Fitting a small helical binder to a tail fiber assembly protein

The site on this Paracoccus tail fiber assembly protein poses a problem of mixed chemistry. A long helix offers isoleucine, leucine and alanine side chains, but acidic residues lie among them and in the neighbouring loops. A binder has to cover the greasy parts while accommodating charges that are costly to take out of water.

The target sequence: MKYFAVYDKTTGEVLRSGVCSDPKDQILYLTEGAVEGMADPGEAYVKDGQIKPFPGPRPWDGASWNLDLEKWDDPTVEEWEAIEESESIIAWALARAKRDELLDQSDKYMVADFPITPERRQLWADYRAALRDLETIMADPASPAWPEEPSK

The starting binder, with 82 residues and four helices: MGFVARIIERAAKILEKNYGKEIADQFRRKGAQELAILAKNPTIRNGVRALLALMIYIFRDLGISIKDAQKTILDGLEPYMQ

The two are predicted to dock like this:
């Protein structure tokens, strides 16, 4: 068994990595290459058959790796405007999605038959109330102050 | 954050309806890359970054106007926009 990294041949960006018998068998599209080695998407690229770390994280959302220059590209004004228009809307929607997930995951503690003391059920009820109130007190939807789950 | 994967698939289905399977599948492949990056540090902020990166991908690489790319991502979020 060998480690593999599949990469985009144009940008060099690693698309997926894992363990396999033959790295070439992991190629799915004509636009992909494979090398032996382990590399996580977002952390490394491939140039001349060699896995190399990015010098840092993507400097702006949607940046592409320029493989020839080994540098991230710059945004256009049009792209920057769309990012600014969308960023808050997306952040609030994702915060609501996570709140809904946390509520769904805690539903079981509210069922009358669940084997939990009334005192612990009240702790979960308080937690769920805090989740429901979060939107009214939340200053930054991209970094919500999630209420702490009841401990044992 | 399974809901991010569902948002991406909803956007992919919108792209498939409007532009065909090949465009939608290219988007799904880029979405899988962004989900793998997100999985390393699954915060709301990084989820926002993933979806913005996909918006730019639709514009730059799929050749769809920035306004239609934006609409596609926001329509994928529709269940949570309330």
């Amino acid at each position: 068994m060998k480690y593999f990294a599949v990469y985009d041949k144009t940008t060099g960006e690693v698309l997926r990595s894992g363990v396999c018998s033959d790295p070439k068998d992991q190629i799915l599209y004509l636009t992909e290459g494979a090398v032996e080695g382990m590399a996580d998407p977002g952390e490394a690229y491939v140039k001349d058959g060699q896995i190399k770390p990015f010098p840092g994280p993507r400097p702006w959302d949607g940046a592409s790796w320029n493989l020839d220059l080994e540098k991230w590209d710059d945004p256009t004004v049009e792209e920057w405007e769309a990012i600014e228009e969308s960023e808050s809307i997306i952040a609030w929607a994702l915060a609501r999605a996570k709140r809904d997930e946390l509520l769904d995951q805690s539903d079981k503690y509210m069922v009358a038959d669940f084997p939990i003391t009334p005192e612990r059920r009240q702790l979960w009820a308080d937690y769920r109330a805090a989740l429901r109130d979060l939107e009214t007190i939340m200053a930054d939807p991209a970094s919500p102050a999630w209420p702490e789950e009841p401990s044992k | 954050m399974g809901f991010v994967a569902r948002i991406i698939e909803r956007a992919a289905k919108i792209l498939e309806k409007n532009y065909g399977k090949e465009i939608a599948d290219q988007f799904r492949r880029k979405g899988a890359q962004e989900l793998a990056i997100l999985a390393k540090n699954p915060t709301i902020r990084n989820g926002v970054r993933a979806l913005l990166a996909l918006m730019i991908y639709i514009f730059r690489d799929l050749g769809i106007s920035i306004k239609d790319a934006q609409k596609t991502i926001l329509d994928g979020l529709e269940p949570y926009m309330q």

Every structure and outcome here is computed, with no experiment behind it. Each round is compared with the parent sequence, the best design so far, and substitutions are always in the binder.

What does R to K at position 29 do to affinity? Result: nothing meaningful is predicted. In helix 2, the arginine lies against target Y29, while lysine finds no steady partner, so this contact seems dispensable.

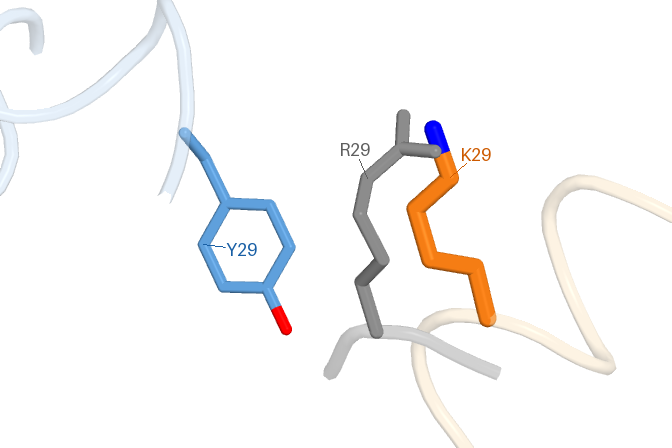
R to K at position 29 beside target Y29, with the old side chain gray, the new one orange and target residues blue. Here and below, any dashes link polar atoms that lie close in one sampled model; the description keeps to bonds found in a majority of the models.

Should G to S at position 2 be avoided? Result: not necessarily, as it is predicted to be neutral. Glycine only grazes target E101 from helix 1. Serine adds a hydrogen bond to it, perhaps worth little where water can do the same job.

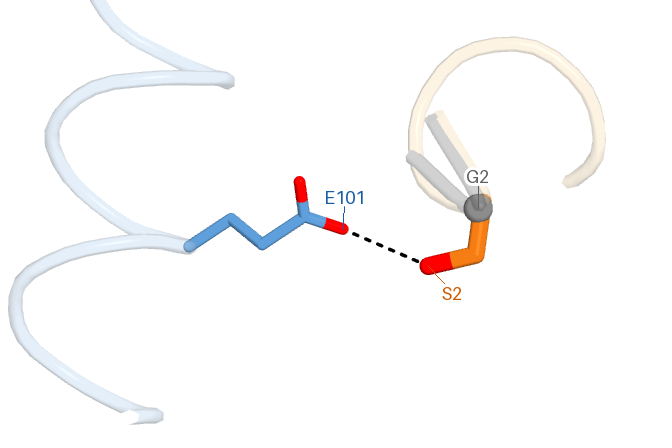
G to S at position 2, with target E101.

Suppose E to Q at position 34 and I to V at position 37 were present. Would binding be poorer? Result: no, it is modelled as about as good. Helix 2 loses the salt bridge from E34 to target R58, and the shorter valine leaves target P41 and G42. Binder K30 also moves away from R58, which may offset these losses by easing repulsion.

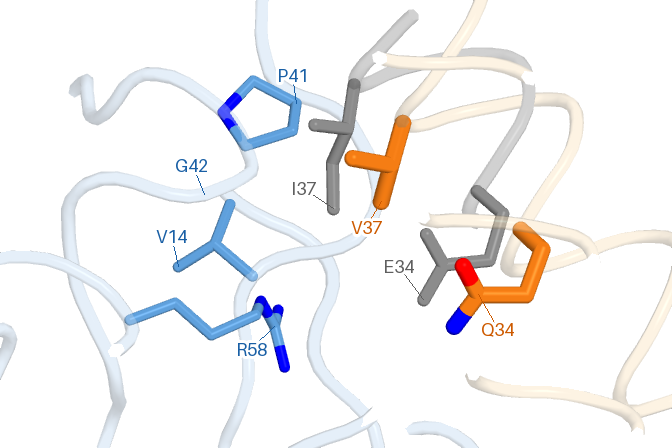
E to Q at position 34 and I to V at position 37, with target V14, P41, G42 and R58.

Would R to L at position 60 be a step backward? Result: no, the prediction is more like standing still. This helix 3 arginine forms salt bridges with target D73 and E79 and a hydrogen bond to the D74 backbone. Leucine keeps only the packing against target W60, suggesting that the polar network adds little overall.

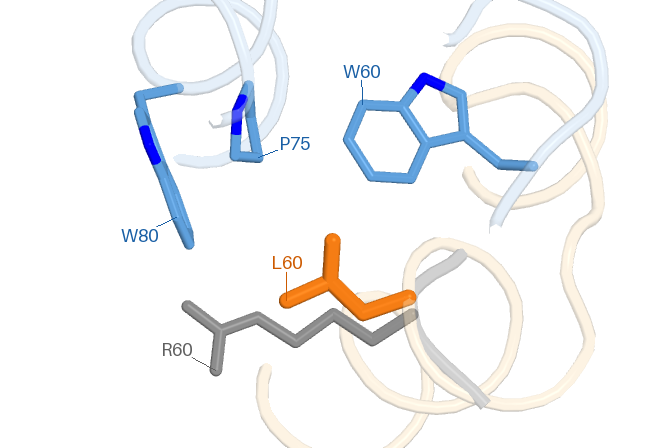
R to L at position 60, with the old binder laid onto the new pose and target W60, P75 and W80.

Is a variant with I to M at both positions 7 and 37 a stronger binder? Result: no, it is computed to be equivalent. M7 settles against target L94, which isoleucine only brushed, and M37 still covers target P41 and G42. The parent sequence remains the starting design.

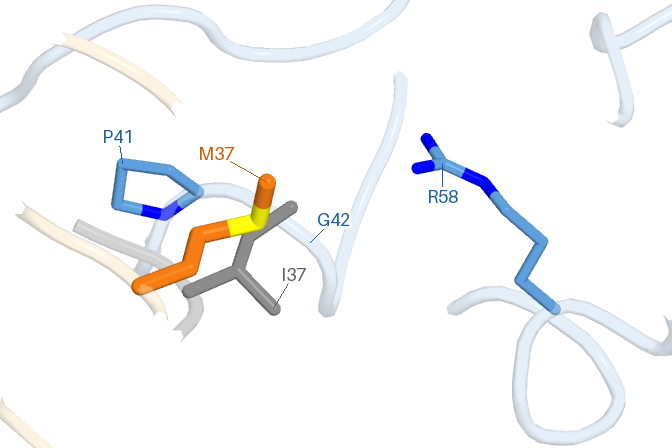
I to M at position 37, with target P41, G42 and R58.

What does V to I at position 48 do to affinity? Result: predicted affinity holds steady. In helix 3, isoleucine keeps valine's contacts with target I90 and A91 and also reaches A142. There is apparently room for another carbon, but no reward for it.

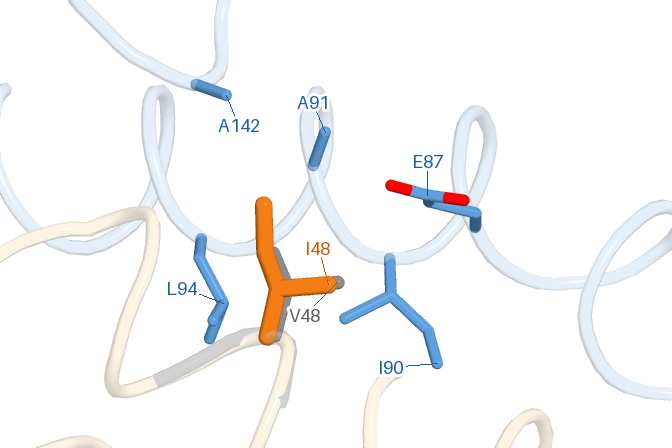
V to I at position 48, with target E87, I90, A91, L94 and A142.

Should F to M at position 3 be avoided? Result: not necessarily, since modelled binding is similar. Methionine retains the ring's contacts with target L94, A97 and K98, losing E101, and binder V4 now meets L94 too. A flexible nonpolar side chain seems sufficient here.

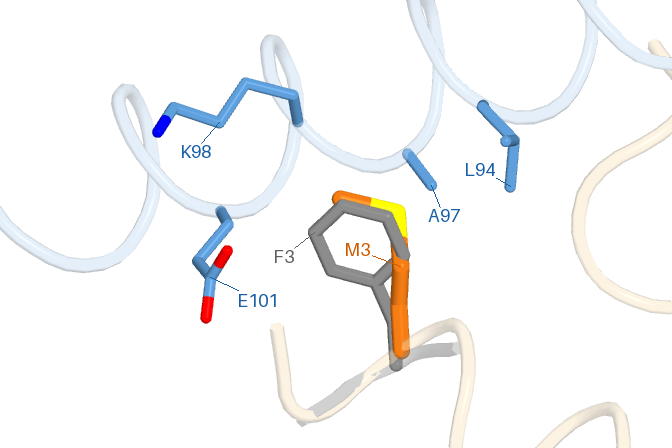
F to M at position 3, with target L94, A97, K98 and E101.

Suppose R to Y at position 29 were present. Would the binder be poorer? Result: no, it is expected to do about as well. The tyrosine rests on target Y29, as arginine did, and adds a hydrogen bond to target E32. Neither removing nor adding contact at this position has mattered.

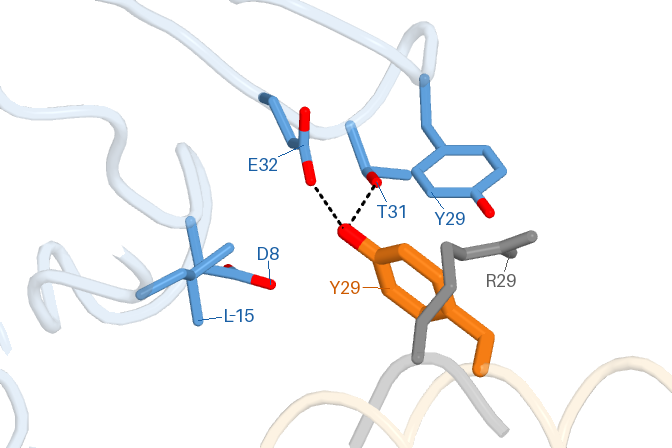
R to Y at position 29, with target D8, L15, Y29, T31 and E32.

Would R to K at position 49, together with M to F at position 81, be a step backward? Result: no, a predicted step forward. In helix 3, lysine still touches target D61 but lacks arginine's salt bridge. In the binder's tail, phenylalanine spans target I89 and A93, whereas methionine reached only I89. Broader nonpolar cover could help, but neither substitution can be credited alone. Both enter the parent sequence.

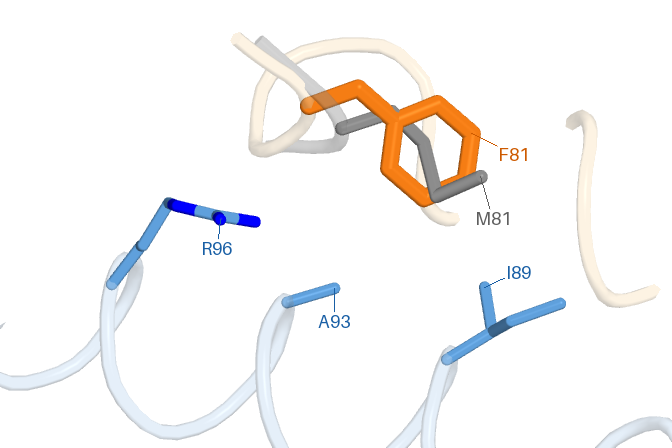
M to F at position 81, with target I89, A93 and R96.

Is the variant with F to S at position 81 a stronger binder? Result: no, it is predicted to be equivalent. Serine gives up target I89 and A93 and only skims R96, while the backbone of binder Y80 regains a hydrogen bond to R96. The ring therefore seems unnecessary, though the parent sequence keeps it.

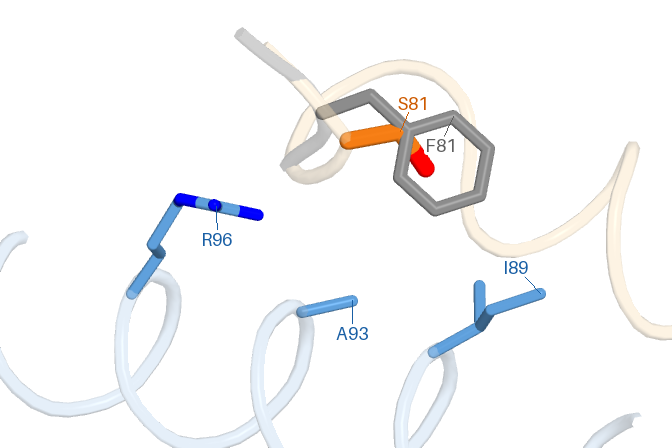
F to S at position 81, with target I89, A93 and R96.

What do R to Y at position 29 and V to W at position 48 do to affinity? Result: they lower it in the prediction. The tyrosine again meets target Y29 and E32. Tryptophan keeps target I90, loses A91 and reaches E87 and A142. Since the tyrosine was neutral on the earlier parent, the likelier cause is a ring too bulky for a spot that accepts valine and isoleucine.

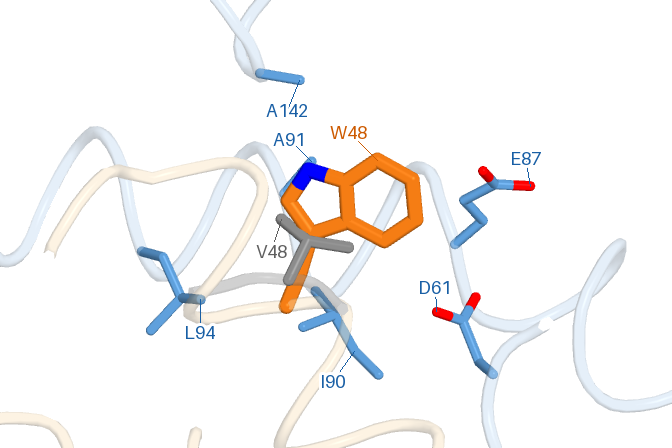
V to W at position 48, with target D61, E87, I90, A91, L94 and A142.

Should L to N at position 52 be avoided? Result: no, it boosts predicted binding. In helix 3, leucine lies against target I83 and I90, but also the acidic D61 and E87. Asparagine lets go of E87 and I90, stays on I83 and forms a hydrogen bond with D61. A partly covered carboxylate probably prefers an amide neighbour to a hydrocarbon. N52 joins the parent sequence.

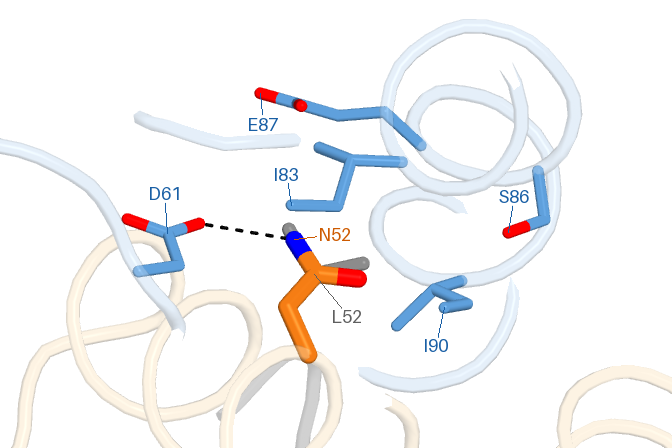
L to N at position 52, with target D61, I83, S86, E87 and I90.

Suppose Q to R at position 26 and K to R at position 49 were present. Would binding be poorer? Result: no, computed binding is much as before. Position 26, in helix 2, has no lasting target contact either way. R49 restores the salt bridge to target D61, to no evident benefit.

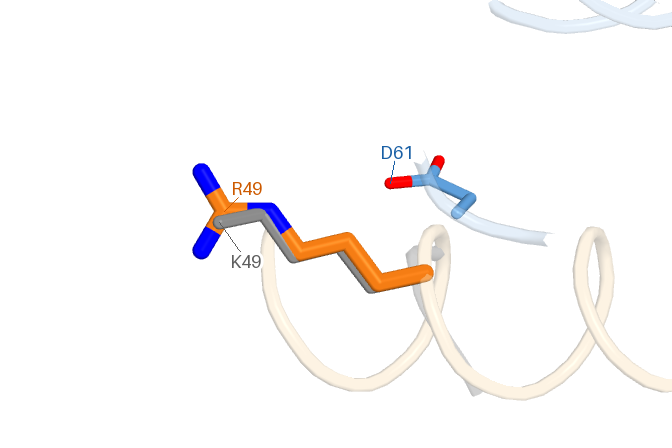
K to R at position 49, with target D61.

Would L to E at position 77 be a step backward? Result: yes, predicted binding worsens greatly. From helix 4, leucine covers target I90, A93 and L94, while glutamate keeps only A93. The likely cost is twofold: lost nonpolar packing, and a charge placed against a greasy surface.

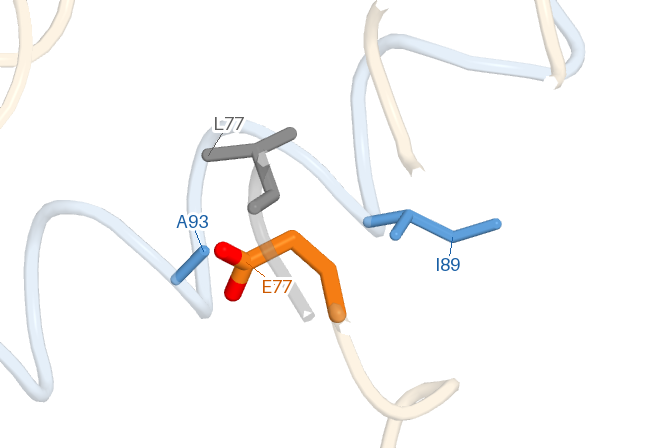
L to E at position 77, with the old binder laid onto the new pose and target I89 and A93.

Is the variant with R to K at position 45 a stronger binder? Result: no, the two are modelled as equivalent. Lysine loses arginine's packing on target A142, but the hydrogen bond between the backbones survives. That bond needs no particular side chain, which may explain the tolerance.

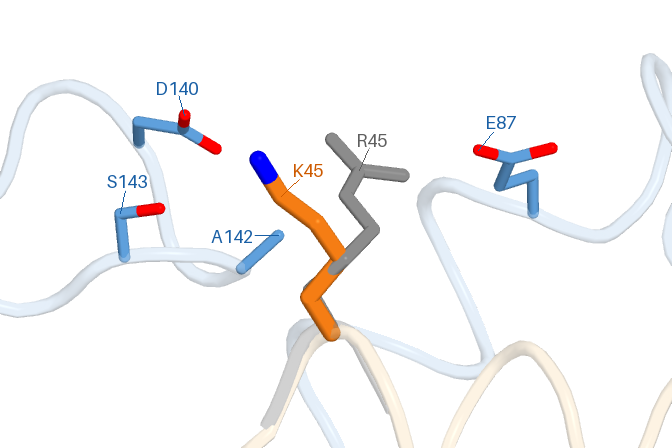
R to K at position 45, with target E87, D140, A142 and S143.

What do K to R at position 49 and F to M at position 81 do to affinity? Result: no meaningful change is predicted. Arginine touches target D61 as lysine did, and methionine keeps target I89 while losing A93 and the backbone hydrogen bond to R96. This undoes a pair that helped before N52 arrived, and the contacts do not explain the difference.

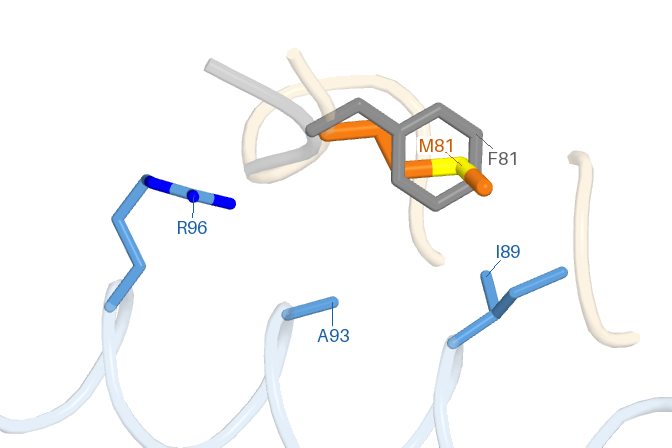
F to M at position 81, with target I89, A93 and R96.

Should I to V at position 7 with I to K at position 73 be avoided? Result: yes, predicted binding drops sharply, and the variant has no reliable placement on the target. In the parent sequence, I7 only brushes target L94, and I73, in helix 4, only brushes target I90. They may mainly support the binder's own core, where lysine would be unwelcome, but that is an inference and the two substitutions are not separated.

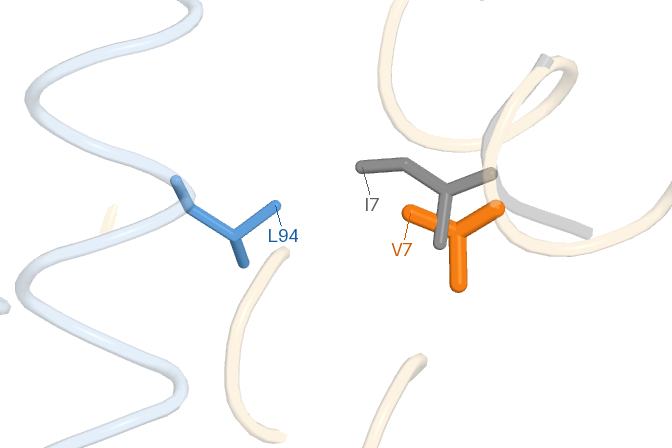
I to V at position 7, with the variant laid onto the earlier design's pose and target L94.

Suppose N to M at position 52 were present. Would the binder be poorer? Result: yes, it is predicted to be poorer. Methionine spreads across target I83, S86, E87 and I90 but abandons D61. Leucine and methionine both trail asparagine, suggesting that the hydrogen bond is worth more here than wider packing.

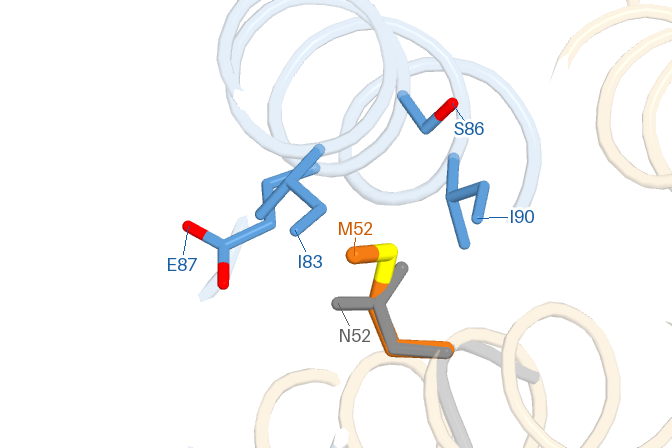
N to M at position 52, with the old binder laid onto the new pose and target I83, S86, E87 and I90.

Would I to A at position 56, with L to D at position 77, be a step backward? Result: yes, modelled binding worsens. In helix 3, isoleucine reaches target W60, G62, E79 and I83, whereas alanine keeps only G62. Aspartate loses leucine's hold on target I90, A93 and L94. This fits the earlier trouble with an acid at position 77, though the alanine's share is unknown.

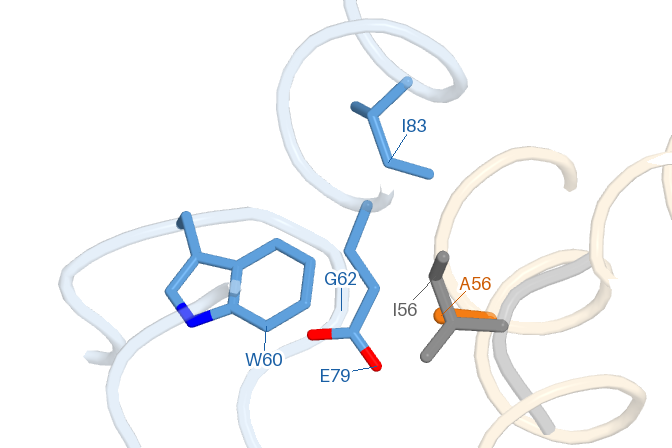
I to A at position 56, with target W60, G62, E79 and I83.

The best design overall carries R to K at position 49, L to N at position 52 and M to F at position 81. It is predicted to bind better than the start, with a confidently modelled interface.

Its sequence: MGFVARIIERAAKILEKNYGKEIADQFRRKGAQELAILAKNPTIRNGVKALNALMIYIFRDLGISIKDAQKTILDGLEPYFQ

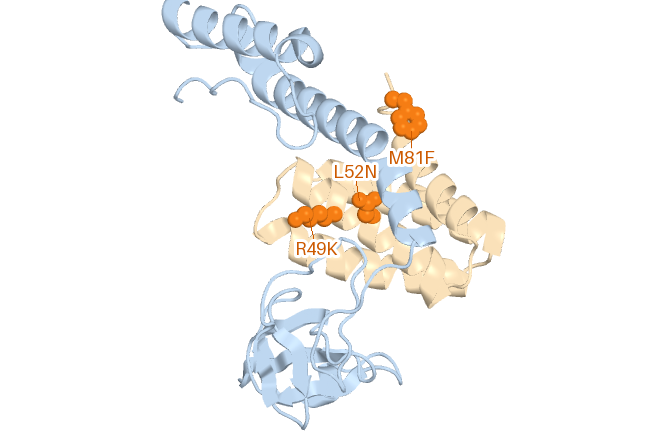
The final complex, with the target pale blue, the binder pale orange and the side chains that differ from the start as orange spheres.

The predictions favor a binder that covers the target's long helix with nonpolar side chains. The clearest case is L77 on target I90, A93 and L94. Binder F3, I44, V48, L51, M55, I56 and L74 extend that surface, although several were never varied. Position 48 suits valine or isoleucine, and position 3 phenylalanine or methionine. At position 52, the preference is for a small polar side chain, asparagine, that can hydrogen bond to target D61.

Binder positions 2, 29, 34, 37, 45, 49, 60 and 81 tolerate the changes tried, and extra salt bridges or hydrogen bonds among them bring no clear predicted gain. The predictions argue against an acid at position 77, a return to leucine or methionine at 52, probably tryptophan at 48, and the pairing of valine at 7 with lysine at 73.